# Side-chain changes in a minibinder against a sodium-specific ATP synthase epsilon chain

The target was the ATP synthase epsilon chain, sodium ion specific, from Thermosediminibacteraceae.

Target sequence: MTFRFIMFSPSGSVEHDVTKLILPGLEGDIGVLARHAPEIIALRAGRLKVLGNDFEEYYSVGTGLVKVLPRETTVITEYFKRDGA

Starting binder: DEEEEEEEIEEIKEEIEEELKELKKEIEEGGSVAPVKKKIIKLIKKIAKIVRKAKSPELRRRMYEELEDMFDELVELLKELIEMEEEAEEEEQ

The two are predicted to dock like this:
Amino acid sequence: MTFRFIMFSPSGSVEHDVTKLILPGLEGDIGVLARHAPEIIALRAGRLKVLGNDFEEYYSVGTGLVKVLPRETTVITEYFKRDGA
Amino acid sequence: DEEEEEEEIEEIKEEIEEELKELKKEIEEGGSVAPVKKKIIKLIKKIAKIVRKAKSPELRRRMYEELEDMFDELVELLKELIEMEEEAEEEEQ
């Protein structure tokens, strides 16, 4: 089951349909799947993993916030950059 | 204790609400990108501080309800900032 992933920084945005996220939470990595209960999560600077049906991507992110909804997760962060494979 | 944490969270929330209002006005009046970017990052960090303080399930649930609007406003400000940056870069050429 997929859900919407959108990420913003002051310099740009990315958007994917995804199956799983692994977020760098303040107290450790946090996994997010579809139908996750509504929550706001604080991010530390670190690595954010994005899994979709046909892809896997990694991002370096800065401090940020995440709003999780059952079908949509939105990230705002001070910066992000897609990591190379 | 929880009562002191709730009072501290409310004070920070009021500060963030005032700063958001001022920032929205600054962007609408054509403010500079760099100062706006710094203010948005500062607000993200202030909200993260509140999120860190909410350790109980009850506070986490209440925190979502109270912070959702602020989060959505920051998303809209980020969209506006991205547009301002793109326009500024085009004009420099």
């Amino acid at each position: 089951m997929t859900f919407r992933f959108i990420m913003f920084s002051p310099s740009g945005s990315v958007e994917h349909d995804v199956t799983k996220l692994i977020l760098p939470g303040l107290e450790g990595d946090i996994g997010v799947l579809a139908r996750h209960a509504p929550e706001i999560i604080a991010l530390r600077a670190g690595r954010l993993k994005v899994l979709g049906n046909d892809f896997e991507e990694y991002y370096s992110v800065g401090t940020g916030l995440v709003k999780v909804l059952p079908r949509e997760t939105t990230v705002i962060t001070e910066y992000f950059k897609r990591d190379g494979a | 204790d929880e009562e002191e944490e709730e009072e501290e969270i409310e004070e920070i929330k009021e500060e963030i609400e005032e700063e958001l209002k001022e920032l929205k006005k600054e962007i609408e009046e054509g403010g500079s990108v760099a100062p706006v970017k710094k203010k948005i990052i500062k607000l993200i960090k202030k909200i993260a501080k509140i999120v860190r303080k909410a350790k109980s399930p009850e506070l986490r649930r209440r925190m979502y309800e109270e912070l959702e609007d602020m989060f959505d406003e920051l998303v809209e400000l980020l969209k506006e900032l991205i547009e301002m940056e793109e326009e500024a870069e085009e004009e420099e050429q």

Every structure and every effect on binding below was computed by a prediction model, and none was measured.

## 1. Tyr64 and Leu67

The mutant with methionine in place of Tyr64 and proline in place of Leu67 was predicted to underperform the parent sequence. Tyr64, on binder helix 3, had covered the target's Pro38, Glu39 and Ile40, whereas methionine reached only Ile40. Leu67 had only grazed that isoleucine, but proline lacks the backbone NH a helix needs, so I suspect it did the damage.

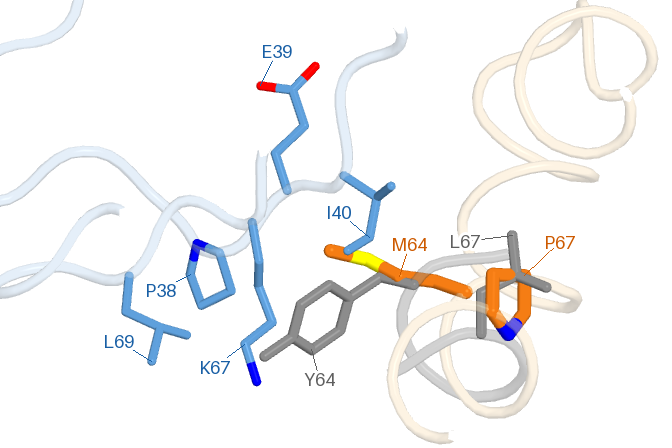
Methionine 64 and proline 67 near the target's Pro38, Glu39 and Ile40, with old side chains gray, new ones orange and target residues blue. Throughout, dashed lines are the polar contacts of just the one model drawn; some don't hold up in repeat predictions, and the text doesn't count them.

## 2. Tyr64 and Glu68

If I had to sum up the prediction for glutamine in place of Tyr64 and arginine in place of Glu68 in a word, it'd be neutral. Glutamine traded the ring's broad contact for a hydrogen bond to the target's Ile40 backbone. Arginine gave up the salt bridge to target Lys67 but lay against it and Ile40. Apparently both original interactions were replaceable.

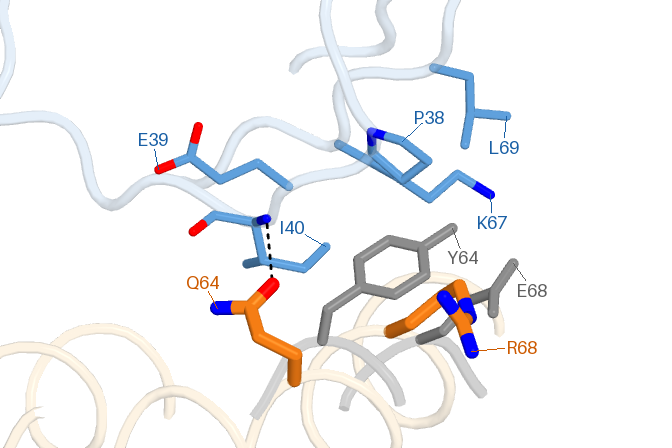
Glutamine 64 and arginine 68 with the target's Pro38, Glu39, Ile40 and Lys67.

## 3. Lys55, Glu68, Leu74 and Leu78

With alanine in place of Lys55, lysine in place of Glu68, phenylalanine in place of Leu74 and isoleucine in place of Leu78, predicted binding was preserved. Loop position 55 stayed clear of the target, and position 68 again lost its salt bridge. Phe74 met target Ile76 as leucine had. Ile78 kept the target's Phe8 and Ile76 but released Ser9 and Pro10, so this hydrophobic patch seemed to tolerate some reshaping.

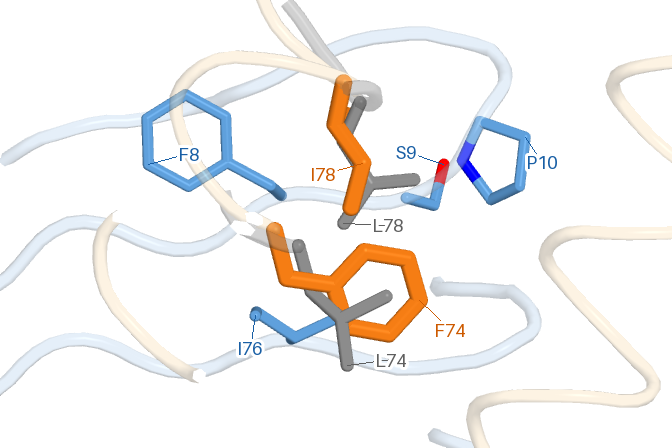
Isoleucine 78 and phenylalanine 74 with the target's Phe8, Ser9, Pro10 and Ile76.

## 4. Ile44, Lys55, Leu67 and Phe71

Introducing phenylalanine in place of Ile44, proline in place of Lys55, glutamate in place of Leu67 and lysine in place of Phe71 gave much looser predicted binding, in a different pose. Phe71 had rested on the target's Leu65, Val66, Lys67, Thr74 and Ile76; lysine found no lasting partner. Position 44, on helix 2, moved from target Gly64 and Ile76 to Leu65. Putting charges on a largely nonpolar binding face was a plausible cause.

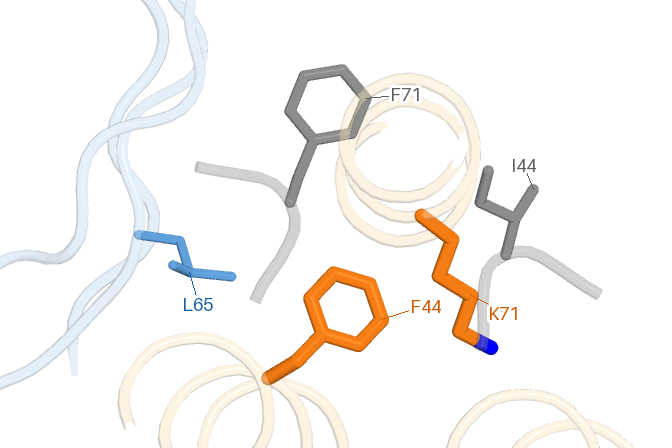
Lysine 71 and phenylalanine 44 with the target's Leu65, the old binder laid onto the new pose.

## 5. Lys45, Asp72, Leu78 and Ile82

The mutant with serine in place of Lys45, lysine in place of Asp72, isoleucine in place of Leu78 and proline in place of Ile82 was predicted to fall far short of the parent sequence. Serine hardly reached target Thr63, and reversing the charge at 72 removed a salt bridge to target Lys67. Proline lost the contact with target Gly12 and may have distorted helix 3. Ile78 slipped off target Phe8, although mutant 3 had tolerated that same change.

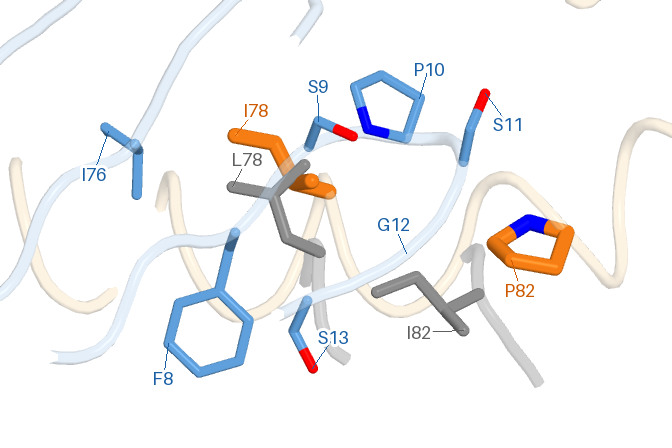
Isoleucine 78 and proline 82 beside target residues Phe8 through Ser13 and Ile76.

## 6. Phe71 and Lys79

In a word, the predicted effect of tyrosine in place of Phe71 and arginine in place of Lys79 was neutral. Tyrosine kept the ring's contacts and added hydrogen bonds to the target backbone at Leu65, Lys67 and Thr74. Arginine leaned on target Phe8, as lysine had. Burying a hydroxyl costs it its bonds to water, which may have cancelled any gain.

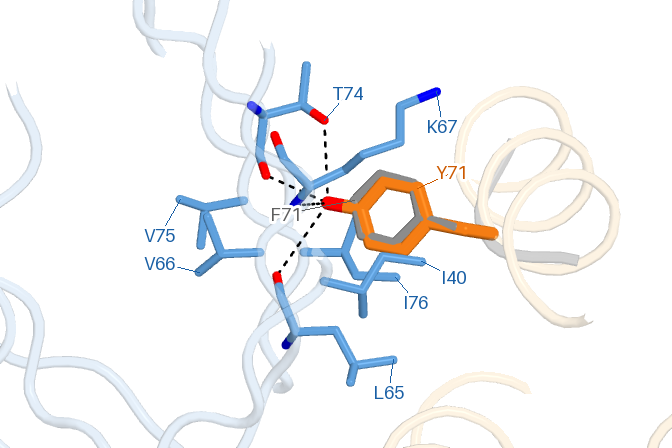
Tyrosine 71 among the target's Leu65, Val66, Lys67, Thr74 and Ile76.

## 7. Ile47, Arg52, Lys55 and Glu85

With tyrosine in place of Ile47, asparagine in place of Arg52, and phenylalanine in place of both Lys55 and Glu85, predicted binding was impaired. Tyr47 and Asn52, on helix 2, still met the target's Leu65 and Leu26, respectively, while neither phenylalanine engaged it. Binder Leu74 lost target Ile76, but Val75 picked it up. The contacts offered no clear explanation.

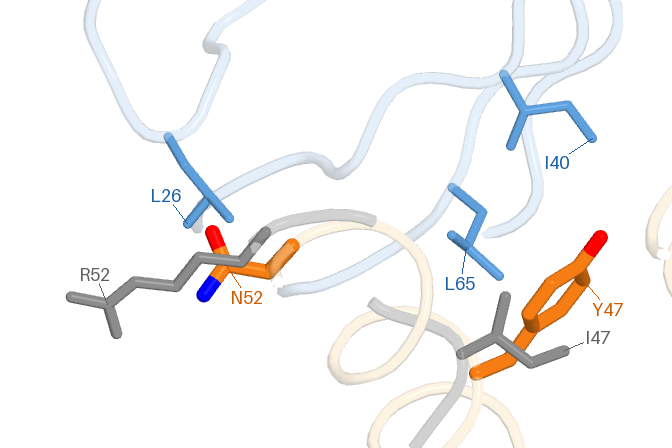
Tyrosine 47 and asparagine 52 with the target's Leu26, Ile40 and Leu65.

## 8. Arg52, Leu74, Leu78 and Leu81

With serine in place of Arg52, asparagine in place of Leu74, proline in place of Leu78 and glutamate in place of Leu81, the model expected far looser binding and could not place the binder reliably. The leucines had formed a nonpolar stripe along helix 3, facing the target's Ile76, Phe8 and Pro10. Polar side chains and a helix-breaking proline probably dismantled it, and the old contact from Arg52 to target Leu26 may also have suffered.

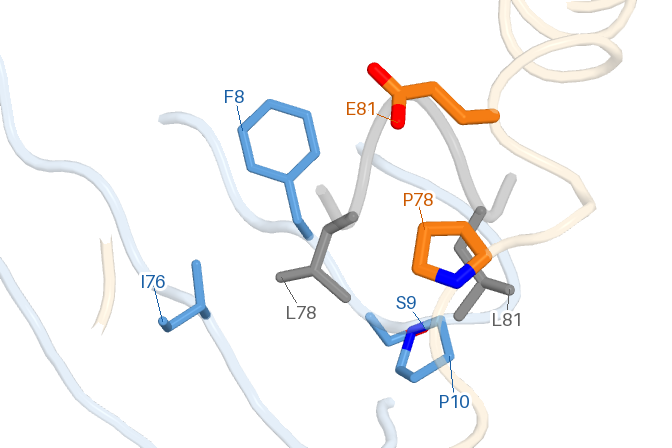
Proline 78 and glutamate 81, laid onto the earlier design's pose, with the target's Phe8, Ser9, Pro10 and Ile76.

## 9. Leu78 and Ile82

The mutant with isoleucine in place of Leu78 and histidine in place of Ile82 was predicted to outperform the parent sequence. Ile82 had simply rested against target Gly12. Histidine kept that contact and hydrogen-bonded to the target backbone at Ser9, Pro10 and Gly12, a turn that suits a polar ring. Ile78 retained target Phe8 and Ile76, and binder Lys37 gained a hydrogen bond to target Ser11.

Histidine seemed the likelier contributor, though it was never tested alone. Both changes were carried into the new parent sequence.

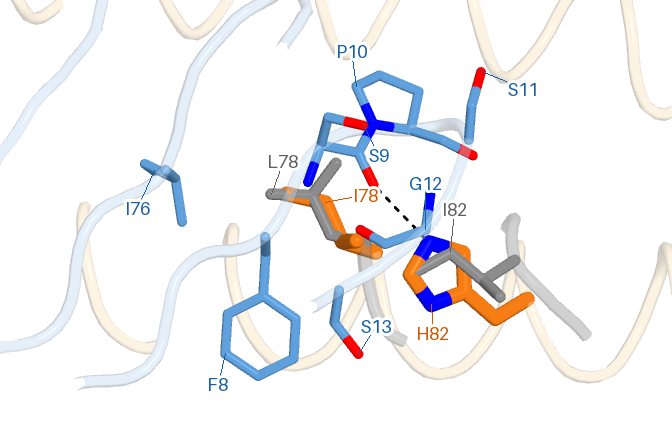
Histidine 82 and isoleucine 78 beside target residues Phe8 through Ser13 and Ile76.

## 10. Val51 and Phe71

My one-word summary of the prediction for isoleucine in place of Val51 and tryptophan in place of Phe71 would be worse. Ile51 added target Ile40 to its existing contact with Ala42, and tryptophan touched the same residues as phenylalanine. However, binder Glu68 and Asp72 both lost their salt bridges to target Lys67. The larger ring may have crowded that lysine.

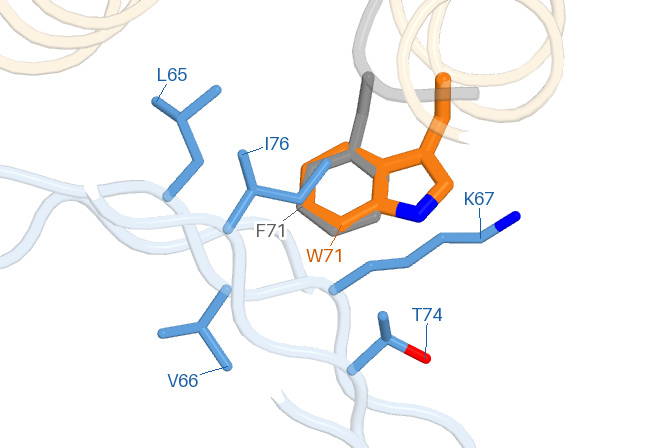
Tryptophan 71 among the target's Leu65, Val66, Lys67, Thr74 and Ile76.

## 11. Asp1, Glu68, Phe71 and Glu85

With serine in place of Asp1, alanine in place of Glu68, isoleucine in place of Phe71 and methionine in place of Glu85, predicted binding was improved. Ile71 kept the target's Leu65, Lys67 and Ile76, dropped Val66 and Thr74, and gained Ile40. Alanine gave up its salt bridge to target Lys67, while Asp72 kept its own. Met85 settled against target Ser11, where glutamate had only skimmed Pro10. Position 1 stayed out of contact, and binder Ile78 lost target Ile76.

Replacing acidic side chains with nonpolar ones at the interface may have helped, but no change was isolated. All four entered the parent sequence.

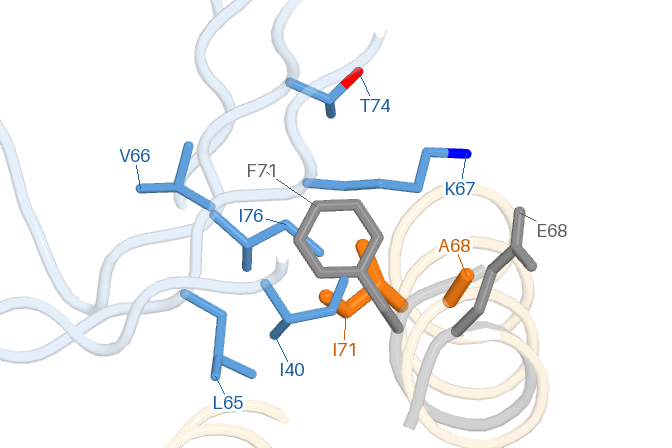
Isoleucine 71 and alanine 68 with the target's Ile40, Leu65, Lys67 and Ile76.

## 12. Lys45 and Ala48

Introducing arginine in place of Lys45 and methionine in place of Ala48 left predicted binding steady. Lys45 by now formed a salt bridge with target Glu78, which arginine preserved with some added packing. Methionine reached from helix 2 onto the target's Thr63, Gly64 and Leu65, which alanine had only brushed. The extra contact brought no evident benefit.

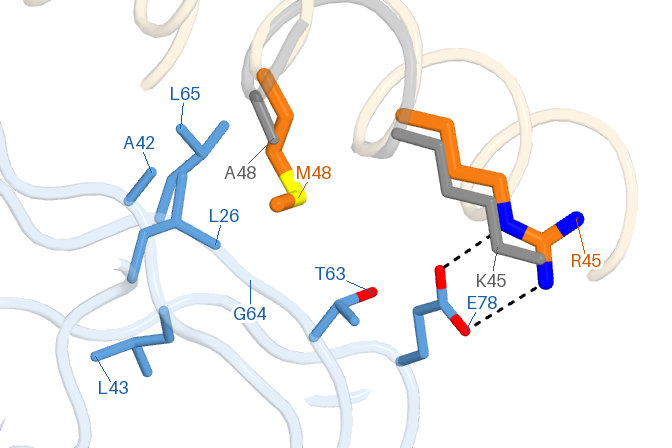
Methionine 48 and arginine 45 with the target's Thr63, Gly64, Leu65 and Glu78.

## 13. Ala48 and Arg60

The mutant with methionine in place of Ala48 and lysine in place of Arg60 was predicted to parallel the parent sequence. Methionine covered the same target stretch, plus Ala42. Position 60 made no stable target contact either way, so this was a fairly clean sign that position 48 had room for bulk without needing it.

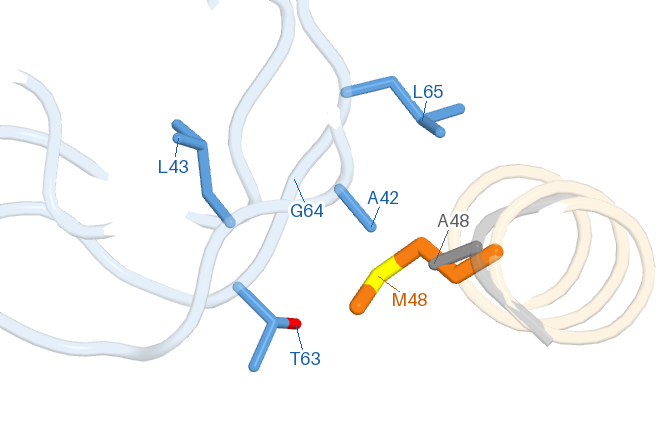
Methionine 48 with the target's Ala42, Thr63, Gly64 and Leu65.

## 14. Ala48 and Tyr64

For methionine in place of Ala48 and alanine in place of Tyr64, the prediction in a word was neutral. Methionine again lay on the target's Thr63 through Leu65. Alanine lost target Pro38 and Glu39 and scarcely reached Ile40. Since Met48 had shown no benefit before, the tyrosine was probably contributing little despite its broad footprint.

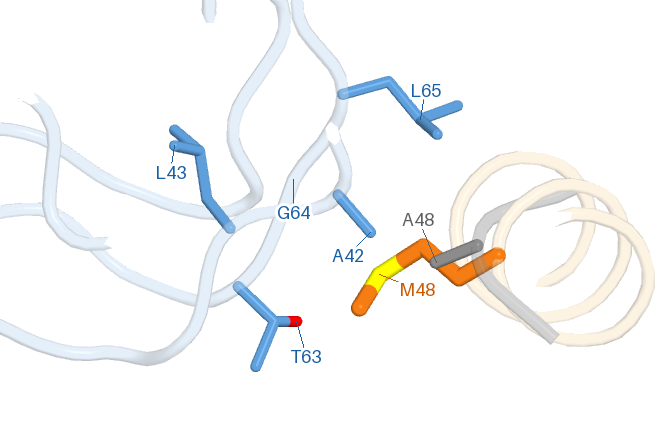
Methionine 48 near the target's Ala42 and Thr63 through Leu65.

## 15. Lys45, Tyr64, Ala68 and Ile71

With arginine in place of Lys45, lysine in place of Tyr64, glutamate in place of Ala68 and phenylalanine in place of Ile71, predicted binding was preserved. Arg45 held the salt bridge to target Glu78, and Lys64 touched only target Pro38. Glu68 lay against target Ile40 without regaining its salt bridge, while Phe71 recovered target Val66 and Thr74. Undoing two of mutant 11's changes thus showed no net cost, hinting that Met85 had mattered there.

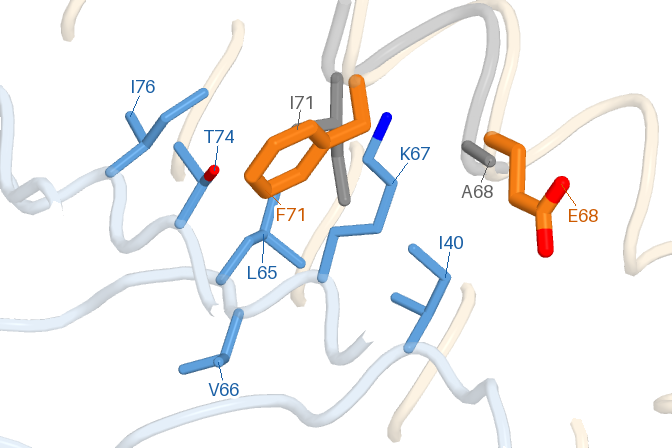
Phenylalanine 71 and glutamate 68 with the target's Ile40, Leu65 through Lys67, Thr74 and Ile76.

## 16. Ile41, Ile44, Ile71 and Ile78

Introducing valine in place of Ile41, threonine in place of Ile44, tyrosine in place of Ile71 and leucine in place of Ile78 gave looser predicted binding. The shorter valine largely withdrew from the target's Pro10 and Glu78. Threonine kept target Gly64 but exchanged Ile76 for Leu65. Tyr71 hydrogen-bonded to the target backbone at Thr74 and Val75, and Leu78 regained target Ile76. Both had been tolerated earlier, so thinner nonpolar packing from helix 2 was the likelier cause.

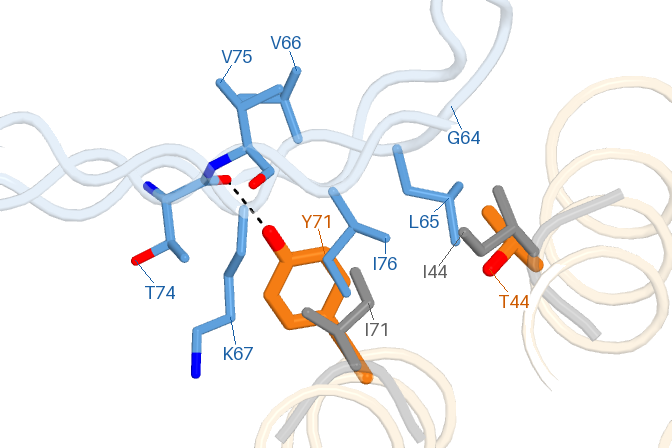
Tyrosine 71 and threonine 44 with target residues Gly64 through Lys67 and Thr74 through Ile76.

## What the predictions favored

The best design was mutant 11, which added Ser1, Ala68, Ile71 and Met85 to the Ile78 and His82 of mutant 9. It was predicted to bind far better than the starting binder, with a confidently modelled interface.

Final binder: SEEEEEEEIEEIKEEIEEELKELKKEIEEGGSVAPVKKKIIKLIKKIAKIVRKAKSPELRRRMYEELADMIDELVELIKELHEMMEEAEEEEQ

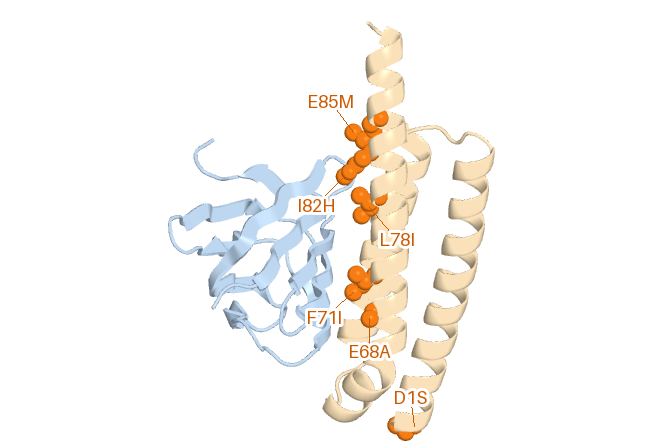
The whole final complex, with the target pale blue, the binder pale orange and side chains that differ from the start as orange spheres.

The predictions favored a nonpolar face across binder helices 2 and 3. Ile41, Ile44, Ile47 and Val51 covered the target's Pro10, Gly64, Leu65 and Ala42, while positions 71, 74, 75, 78 and 81 covered its Ile40, Leu65, Ile76, Phe8 and Pro10. Isoleucine or phenylalanine suited position 71, and tyrosine was tolerated in one setting.

Around that core, the favored design offered His82 to the backbone of the target's Ser9 to Gly12 turn, with Met85 and Lys37 meeting its Ser11. It paired a positive side chain at 45 with target Glu78, and Asp72 with target Lys67. Binder positions 48, 64 and 68 were permissive.

Although these changes all came in combinations, the predictions argued against proline in helix 3, charge on the nonpolar face, tryptophan at 71, lysine at 72, and smaller or more polar side chains at 41 and 44.